Methionine, with its flexible, nonpolar side chain, is the signature residue of the binding surface of Calmodulin-2, a calcium sensor of Eumetazoa. At the site considered here it lies among phenylalanines and leucines, bordered by glutamates.

The target sequence is: MADQLTEEQIAEFKEAFSLFDKDGDGTITTKELGTVMRSLGQNPTEAELQDMINEVDADGNGTIDFPEFLTMMARKMKDTDSEEEIREAFRVFDKDGNGFISAAELRHVMTNLGEKLTDEEVDEMVREADIDGDGQVNYEEFVEMMTSK

The starting design, a three-helix minibinder of 85 residues, is: MSILRKFLLIVLRIIRRFKRELKNSPKFDSDEFQVAYARLSIYEKRVERYISEVDNGLLNEEEKRKVFIALIYIAAYLVKVKAIL

Predicted complex (target, then binder):
């Protein structure tokens, strides 16, 4: 049976792979492997990339098909889970690092991105995400979901 | 329109704007810009799927909350893209 990849993960891997499969022939170049992985949020070292290439490119033809890519991603996902990297992304909003995002923090970031939201819109956004009723967004459950805990 | 749908549309608009800016930059051939463009393309399709799910009534309240938080996570990445533009 296949590894523990979800259907959503496989679909996004296919989408990323397809962005670089210019011919539509089901392959990408080995030169593109690192870029495809980084587009999926992975951060392989040069040594890791070379090991992956050596494993799948035994013929030296410089291409990787999707089944080979999927197998590599399934193995990479098992070896590197980083709650801290995902949590660090949320620190764009959560200046205190307390695991919660306030309405003021959300409004500030959205304004920085060029979108001015009314106080009512921001408050409603926070209410939609606030399961505890404390007026803040708790993102720790999302971090756990992203890392397959 | 629900607030979730408004947020989805806002995020989608920013993604599309940033993709145009990346592609039009003289730095577009750099690895950093190629990674950002591809990642935004993946997020664009994810947001479009979320909009479809909302419009077809396919999400319960727990799933809507998860989509909200996923959008916040995407917005955090948009801040990083803005910093390189």
């Amino acid at each position: 049976m296949a590894d523990q990849l979800t259907e959503e993960q496989i679909a996004e891997f296919k989408e990323a792979f397809s962005l670089f499969d210019k011919d539509g022939d089901g392959t990408i170049t080995t030169k593109e492997l690192g870029t495809v992985m980084r587009s999926l949020g992975q951060n392989p070292t040069e040594a890791e990339l070379q090991d992956m290439i050596n494993e799948v490119d035994a013929d030296g033809n410089g291409t990787i098909d999707f089944p080979e890519f999927l197998t590599m991603m399934a193995r990479k996902m098992k070896d590197t889970d980083s709650e801290e990297e995902i949590r660090e992304a949320f620190r764009v909003f959560d200046k205190d690092g307390n695991g919660f995002i306030s309405a003021a923090e959300l409004r500030h970031v959205m304004t920085n991105l060029g979108e001015k939201l009314t106080d009512e819109e921001v408050d409603e956004m926070v209410r939609e995400a606030d399961i505890d009723g404390d007026g803040q967004v708790n993102y720790e459950e999302f971090v756990e979901m992203m890392t397959s805990k | 329109m629900s607030i979730l749908r408004k947020f989805l549309l806002i995020v989608l608009r920013i993604i599309r704007r940033f993709k145009r800016e990346l592609k039009n930059s003289p730095k577009f051939d750099s690895d950093e810009f190629q990674v950002a463009y591809a990642r935004l393309s993946i997020y664009e399709k994810r947001v479009e799927r979320y909009i479809s799910e909302v419009d077809n009534g396919l999400l319960n309240e727990e799933e809507k909350r998860k989509v909200f938080i996923a959008l916040i996570y995407i917005a955090a990445y948009l801040v990083k893209v803005k910093a390189i533009l």

All structures and binding outcomes here are computed predictions, and none comes from an experiment. Each trial mutates the best design so far, called the template. Mutated residues belong to the binder, and the partners they touch belong to the target.

The first trial, p.Lys45Ala/p.Ile69Pro/p.Ile72Arg, replaces a lysine lying against target Glu15 and two third-helix isoleucines touching Phe90 and Val137. This binder is predicted to stick far less well than the template. No reliable bound arrangement emerges, plausibly because proline disrupts the helix and arginine brings charge into a nonpolar patch.

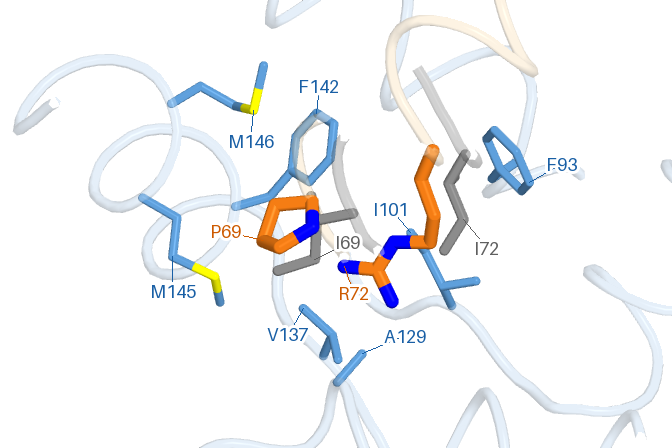
Mutations p.Ile72Arg/p.Ile69Pro appear near target Phe93, Val137 and Phe142, with old side chains gray, new ones orange and target residues blue. Dashes in these pictures mark polar contacts in a single prediction; the discussion ignores those that don't recur across predictions.

In p.Phe7Val/p.Arg46Val/p.Lys66Met, the original residues respectively touch target Met110 and Met125, pair with Glu12, and rest on Met145. With these mutations, modelled binding weakens. Met66 adds Phe142, but Val7 loses Met110 and Val46 cannot form a salt bridge, losses that may outweigh the gain.

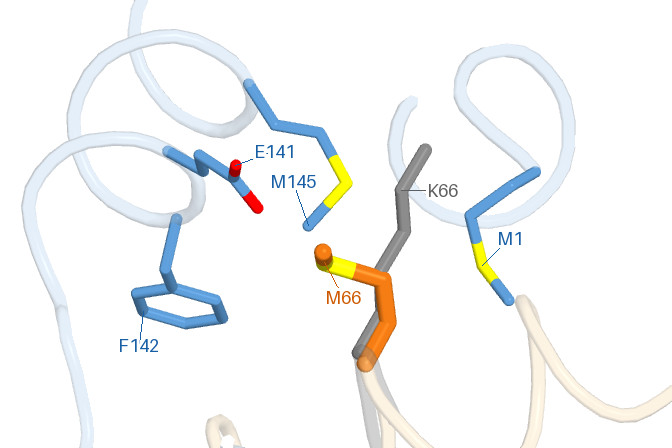
Mutation p.Lys66Met is shown with target Glu141, Phe142 and Met145.

The trial p.Ile3Tyr/p.Arg13Tyr/p.Arg17Asn alters the first helix, where Ile3 lies among target Met125 and nearby glutamates, and both arginines pair with Glu115. I would call it a predicted loss for binding. Tyr3 keeps the same neighbours, so the likelier cause is the removal of both salt bridges.

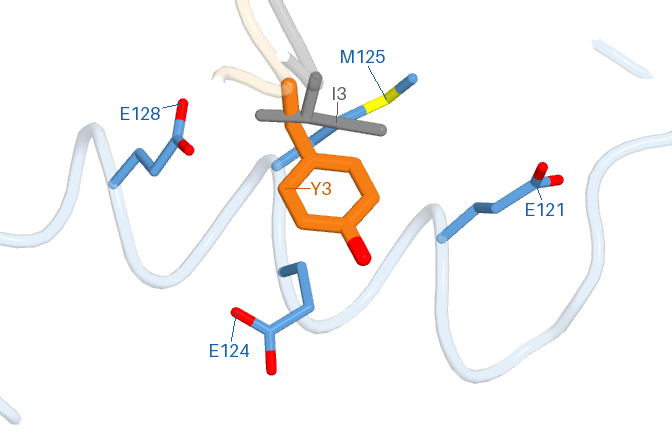
Mutation p.Ile3Tyr is shown with target Glu121, Glu124, Met125 and Glu128.

Next, p.Ile3Met/p.Ala75Gly/p.Leu78Met changes the same isoleucine and third-helix residues touching target Phe93 and Leu113. For this variant, predicted binding is about unchanged, and the template stays. Both methionines preserve the earlier contacts, suggesting tolerance of similar nonpolar groups, while Gly75 only grazes the target.

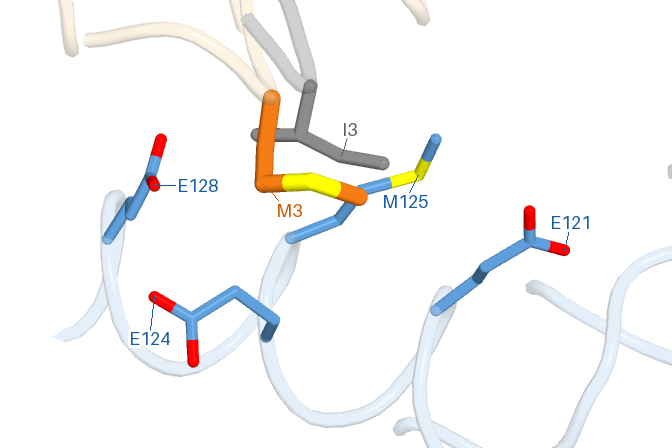
Mutation p.Ile3Met sits among target Glu121, Glu124, Met125 and Glu128.

In p.Ile42Phe/p.Tyr73Val/p.Val79Met, Ile42 starts against target Glu12 and Ala16, Tyr73 in a cluster including Phe142 and Met146, and Val79 against Val92 and Leu113. Computed affinity goes down. The binder shifts, Phe42 meets Met77 instead, and Val73 loses its aromatic and methionine partners, perhaps being too short to reach them.

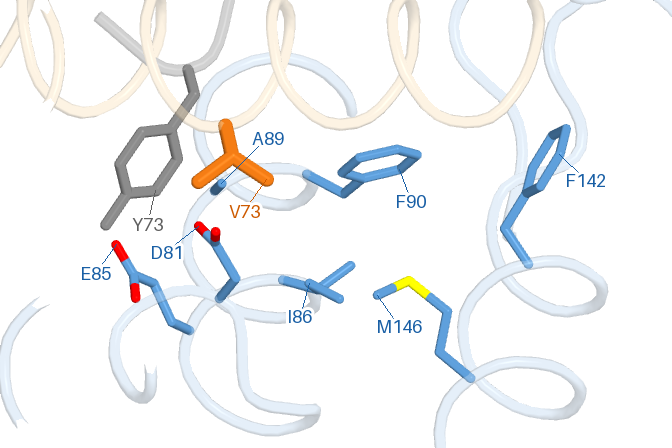
Mutation p.Tyr73Val is shown with target Ile86, Ala89, Phe142 and Met146.

The trial p.Arg46Asn/p.Ala76Phe/p.Val79Thr replaces the arginine paired with target Glu12 and two small residues beside Val92. It is expected to leave the binder holding less tightly. Phe76 reaches additional nonpolar residues, but Asn46 offers Glu12 only a hydrogen bond and Thr79 leaves Val92, so added bulk apparently fails to compensate.

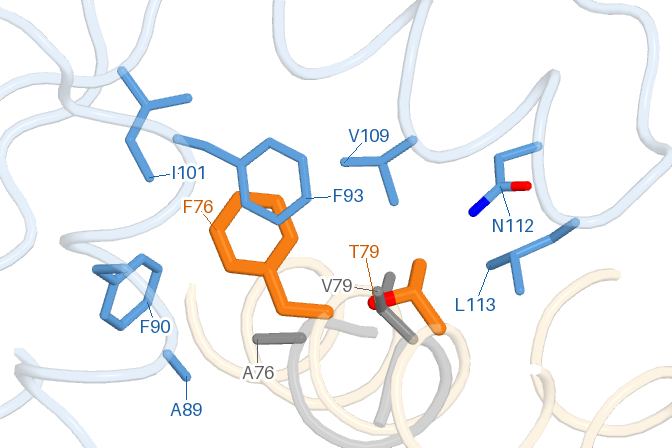
Mutations p.Ala76Phe/p.Val79Thr appear with target Ala89, Phe93, Val109 and Leu113.

With p.Phe7Val/p.Phe18Ile/p.Lys82Asp, the contacts at issue are target Met110 and Met125, Leu113, and hydrogen bonds to Asn112, respectively. This binder is predicted to stick less well than the template. Val7 again misses Met110, Ile18 has no lasting partner, and Asp82 only brushes Asn112, consistent with shorter side chains losing their reach.

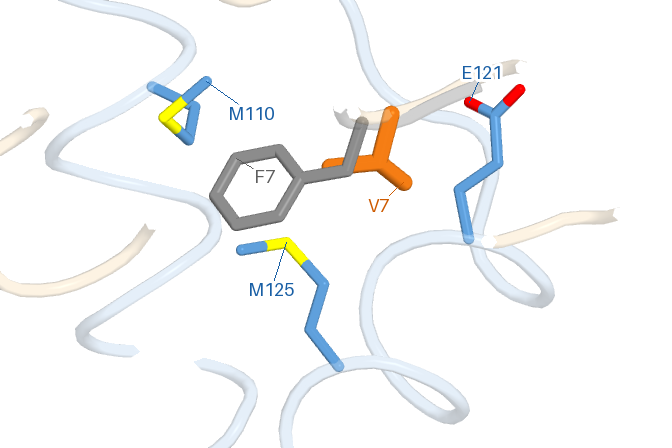
Mutation p.Phe7Val is shown with target Met110, Glu121 and Met125.

In p.Asp29Glu/p.Asp31Glu/p.Glu62Tyr, Asp29 is a loop residue without a stable partner, Asp31 bonds to target Thr35 and Arg38, and Glu62 lies near the like-charged Glu141. With these mutations, modelled binding stays much the same, and the template is retained. Glu31 reproduces the aspartate's bonds, while removing the charge at position 62 brings no evident benefit in this combination.

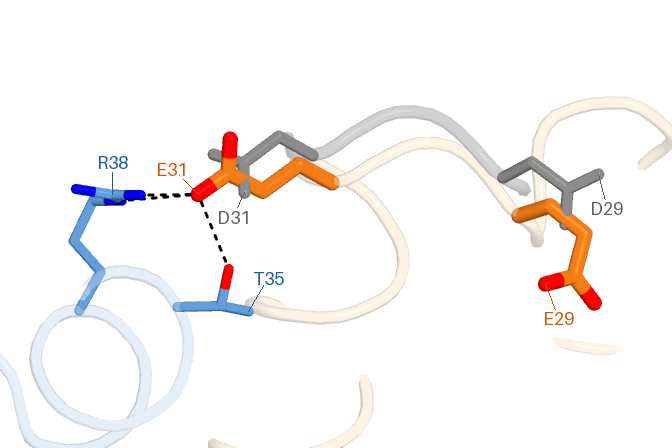
Mutations p.Asp31Glu/p.Asp29Glu appear with target Thr35 and Arg38.

The trial p.Arg13Lys/p.Ala38Gly/p.Ile69His changes an arginine paired with target Glu115, an alanine on Phe20, and an isoleucine among Phe90, Val137, Tyr139 and Phe142. I would call it a predicted gain, and all three mutations enter the template. Lys13 keeps the salt bridge, while His69 lies against Ala129, Glu141, Phe142 and Met145, a partly polar setting that may suit its ring. Gly38 possibly makes room for binder Gln34, which takes over the contact with target Phe20. The individual contributions cannot be separated.

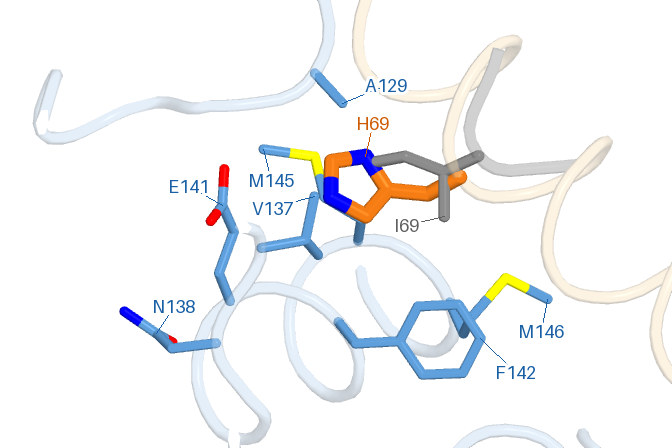
Mutation p.Ile69His is shown with target Ala129, Glu141, Phe142 and Met145.

Next, p.Arg39Tyr/p.Ser41Arg/p.His69Tyr replaces second-helix residues touching target Ser39 and Leu19, together with that histidine. For this variant, predicted binding deteriorates sharply. Neither Tyr39 nor Arg41 holds a contact, binder Asp31 loses its bonds, and Tyr69 leaves Glu141 and Met145. A dislodged second helix may be much of the explanation.

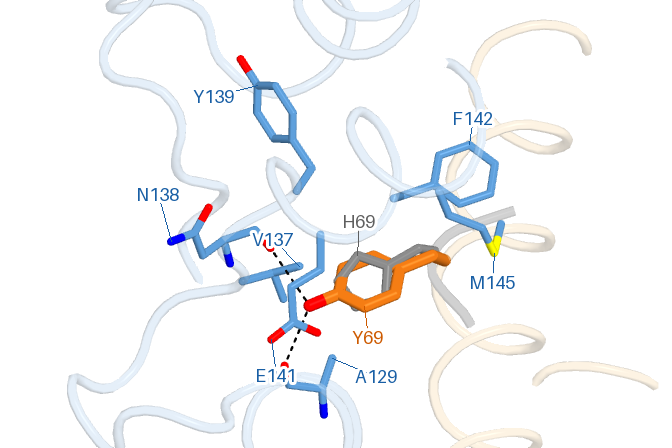
Mutation p.His69Tyr is shown with target Ala129, Val137, Asn138 and Phe142.

In p.Gly38Ala/p.Ser52Asn/p.Lys80Leu, the glycine only skims target Leu19 and Ser39, the serine has no regular partner, and the lysine grazes Glu88. Computed affinity falls. Ala38 reclaims Phe20 from binder Gln34, and binder Val35 loses a backbone hydrogen bond to target Ser39. This supports a preference for glycine without isolating it.

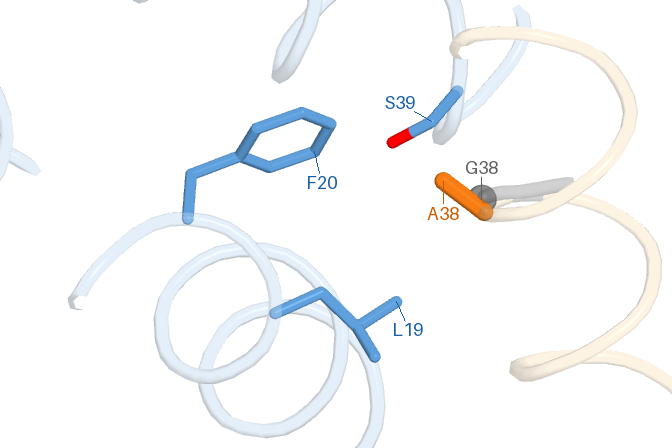
Mutation p.Gly38Ala appears beside target Leu19, Phe20 and Ser39.

The trial p.Gln34Trp/p.Arg46His/p.Ala76Val alters the contact with target Phe20, a salt bridge to Glu12, and the packing against Ala89 and Val92. It is expected to leave the binder holding far less tightly. Trp34 keeps Phe20, His46 trades the salt bridge for a hydrogen bond, and Val76 exchanges Val92 for Phe90 and Phe93. Binder Ile72 loses target Phe93, which suggests crowding.

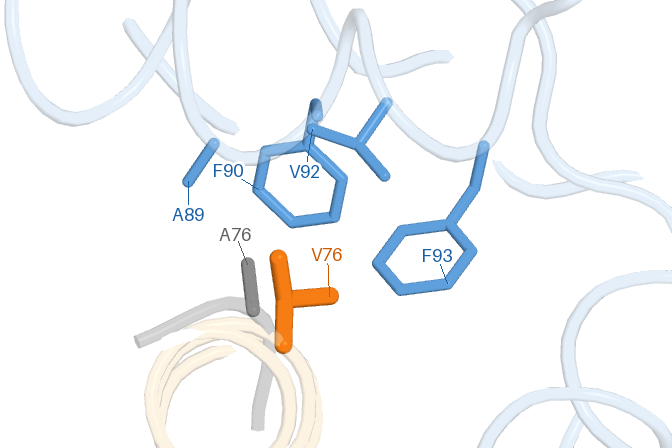
Mutation p.Ala76Val is shown with target Ala89, Phe90, Val92 and Phe93.

With p.Ile3Glu/p.Phe7Tyr/p.Val35Leu, two residues on target Met125 change, along with a valine against Thr35 and Arg38. This binder is predicted to stick far less well than the template. Glu3 faces the like-charged Glu124, Tyr7 loses Met110, and binder Asp31 loses its bonds as Leu35 leaves Thr35. Repulsion and disturbed packing may both contribute.

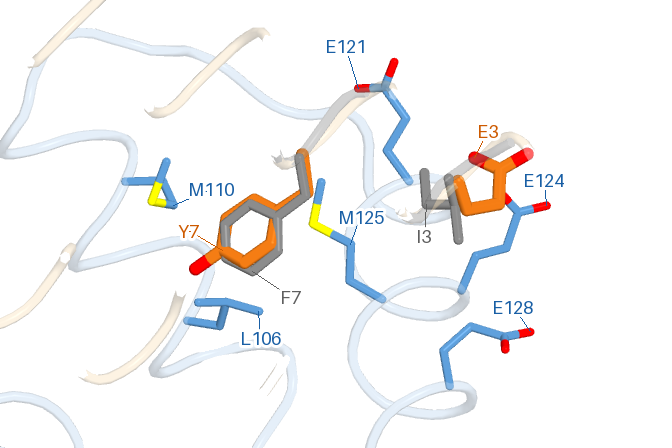
Mutations p.Phe7Tyr/p.Ile3Glu appear with target Met110, Glu124 and Met125.

In p.Gln34Leu/p.Val35Ser/p.Ser41Tyr, the original second-helix residues touch target Phe20, Thr35 and Arg38, and Leu19, respectively. With these mutations, modelled binding weakens. Tyr41 adds Glu15, but Leu34 scarcely reaches Phe20 and Ser35 loses Thr35, suggesting a looser fit along this helix.

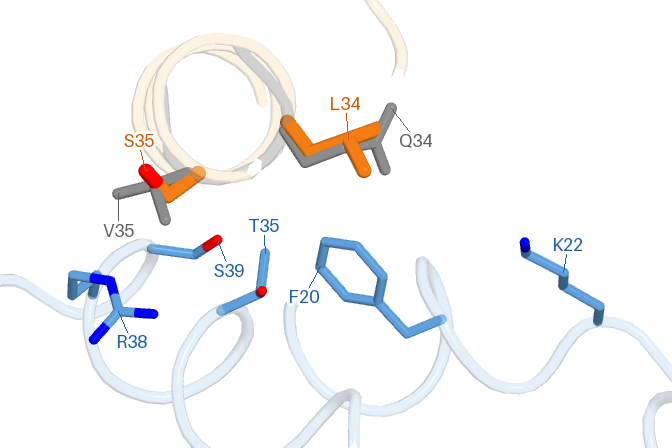
Mutations p.Val35Ser/p.Gln34Leu appear with target Phe20, Thr35, Arg38 and Ser39.

The trial p.Ile14Arg/p.Arg17Tyr/p.Lys66Asp replaces two residues engaging target Leu113 and Glu115, and a lysine that touches Met145 and bonds to Ser148. I would call it a large predicted loss. Arg14 takes over the bonds that Tyr17 cannot make, but Asp66 loses Ser148 and binder His69 loses much of its packing. A new negative charge near this acidic target is a plausible contributor.

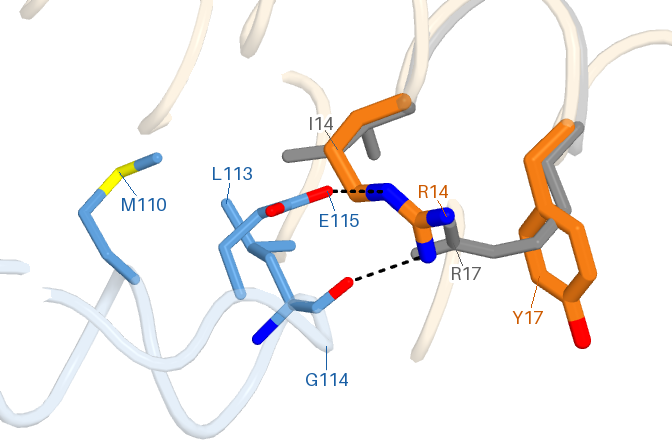
Mutations p.Ile14Arg/p.Arg17Tyr appear with target Leu113, Gly114 and Glu115.

Next, p.Ile10His/p.Ala76Trp/p.Lys82Asn changes residues resting respectively on target Glu115, Ala89 and Val92, and Asn112. For this variant, predicted binding deteriorates greatly. His10 bonds to Glu115, Trp76 adds Glu88 and Phe93, and Asn82 moves to Leu113. However, binder Arg17 loses its salt bridge and binder Val79 leaves Val92, so the new rings may displace useful neighbours.

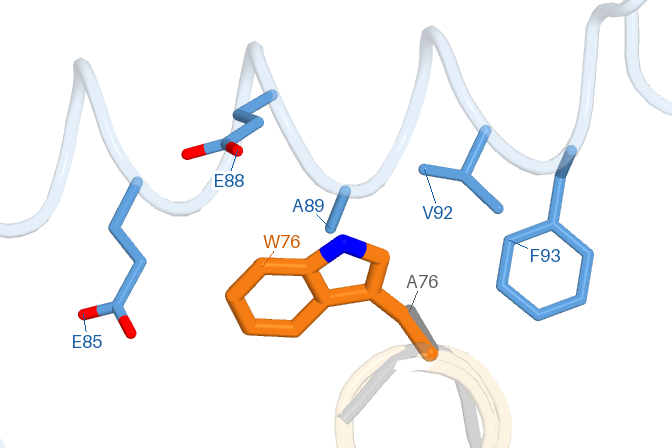
Mutation p.Ala76Trp is shown with target Glu88, Ala89, Val92 and Phe93.

In p.Ile42Val/p.Glu62Tyr/p.Ile72Phe, Ile42 starts against target Glu12, Ala16, Ser39 and Leu40, Glu62 has no lasting partner, and Ile72 touches Phe93 and Phe142. Computed affinity rises, and this variant becomes the template. Val42 keeps only Glu12, Tyr62 rests on Met145 and bonds to Ser148, and Phe72 extends to Leu106, Val126 and Ala129. Fuller occupation of this nonpolar pocket is an attractive explanation, since p.Glu62Tyr also occurs in an earlier neutral trial, although no mutation is tested alone.

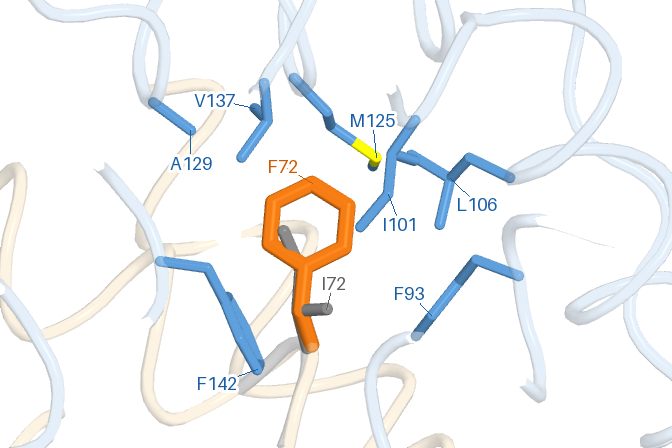
Mutation p.Ile72Phe is shown with target Phe93, Leu106, Ala129 and Phe142.

The trial p.His69Trp/p.Ala76Val/p.Lys82Gly replaces a histidine bonded to the backbone of target Ala129, the alanine on Ala89 and Val92, and the lysine on Asn112. It is expected to leave the binder holding much less tightly. Trp69 loses the hydrogen bond, Val76 again leaves Val92, and Gly82 has no stable contact. Binder Phe72 also loses Ala129, perhaps crowded by its enlarged neighbours.

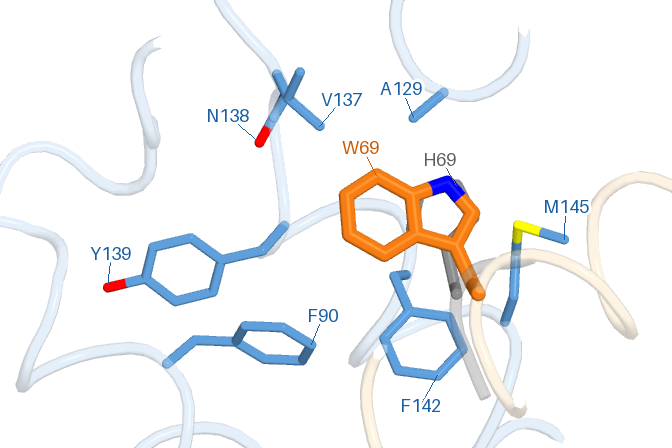
Mutation p.His69Trp is shown with target Phe90, Ala129, Val137 and Phe142.

In p.Phe7Trp/p.Asp31Glu/p.Tyr73Phe, Phe7 starts on target Met110 and Met125, Asp31 bonds to Thr35 and Arg38, and Tyr73 bonds to Glu85 from its nonpolar cluster. This binder is predicted to stick about as well as the template, which is retained. Trp7 adds Leu106 and Leu117, Glu31 keeps both bonds, and Phe73 preserves the packing without the hydrogen bond. The changes may each be tolerated or may offset one another.

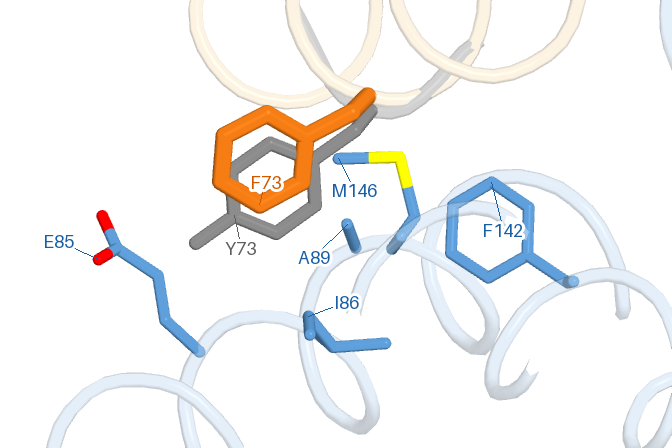
Mutation p.Tyr73Phe is shown with target Glu85, Ile86, Phe142 and Met146.

The best design overall carries p.Arg13Lys/p.Ala38Gly/p.Ile42Val/p.Glu62Tyr/p.Ile69His/p.Ile72Phe. It is predicted to bind far better than the starting design, through a confidently modelled interface.

Its sequence is: MSILRKFLLIVLKIIRRFKRELKNSPKFDSDEFQVAYGRLSVYEKRVERYISEVDNGLLNEYEKRKVFHALFYIAAYLVKVKAIL

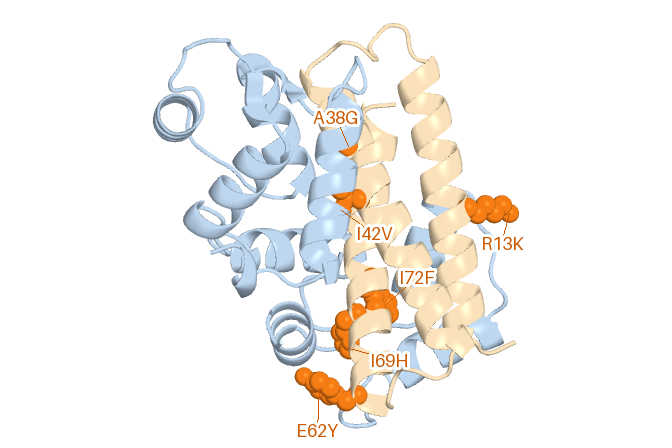
The whole final complex shows the target in pale blue and the binder in pale orange, with side chains that differ from the start as orange spheres.

The predictions favor a binder that engages this target with all three helices, although each preference is inferred from mutations made in groups. On the third helix, they favor Phe72 in the pocket lined by target Phe93, Leu106 and Phe142, an aromatic ring at position 73, histidine at 69 and a small alanine at 76. Binder Tyr62 and Lys66 cover target Met145 and Ser148, while binder Val79 and Lys82 meet target Val92 and Asn112.

On the first helix, they favor a nonpolar residue at position 3, phenylalanine or tryptophan at 7 against the target methionines, and positive charges at 13 and 17 facing target Glu115. On the second, they favor an acid at position 31 for target Arg38, glutamine at 34, valine at 35, glycine at 38, and arginine at 46 for target Glu12. They disfavor combinations that enlarge binder position 76, put proline or a larger ring at 69, bury a charge at 72, add acids at 3 or 66, or remove the salt bridges to the target's glutamates.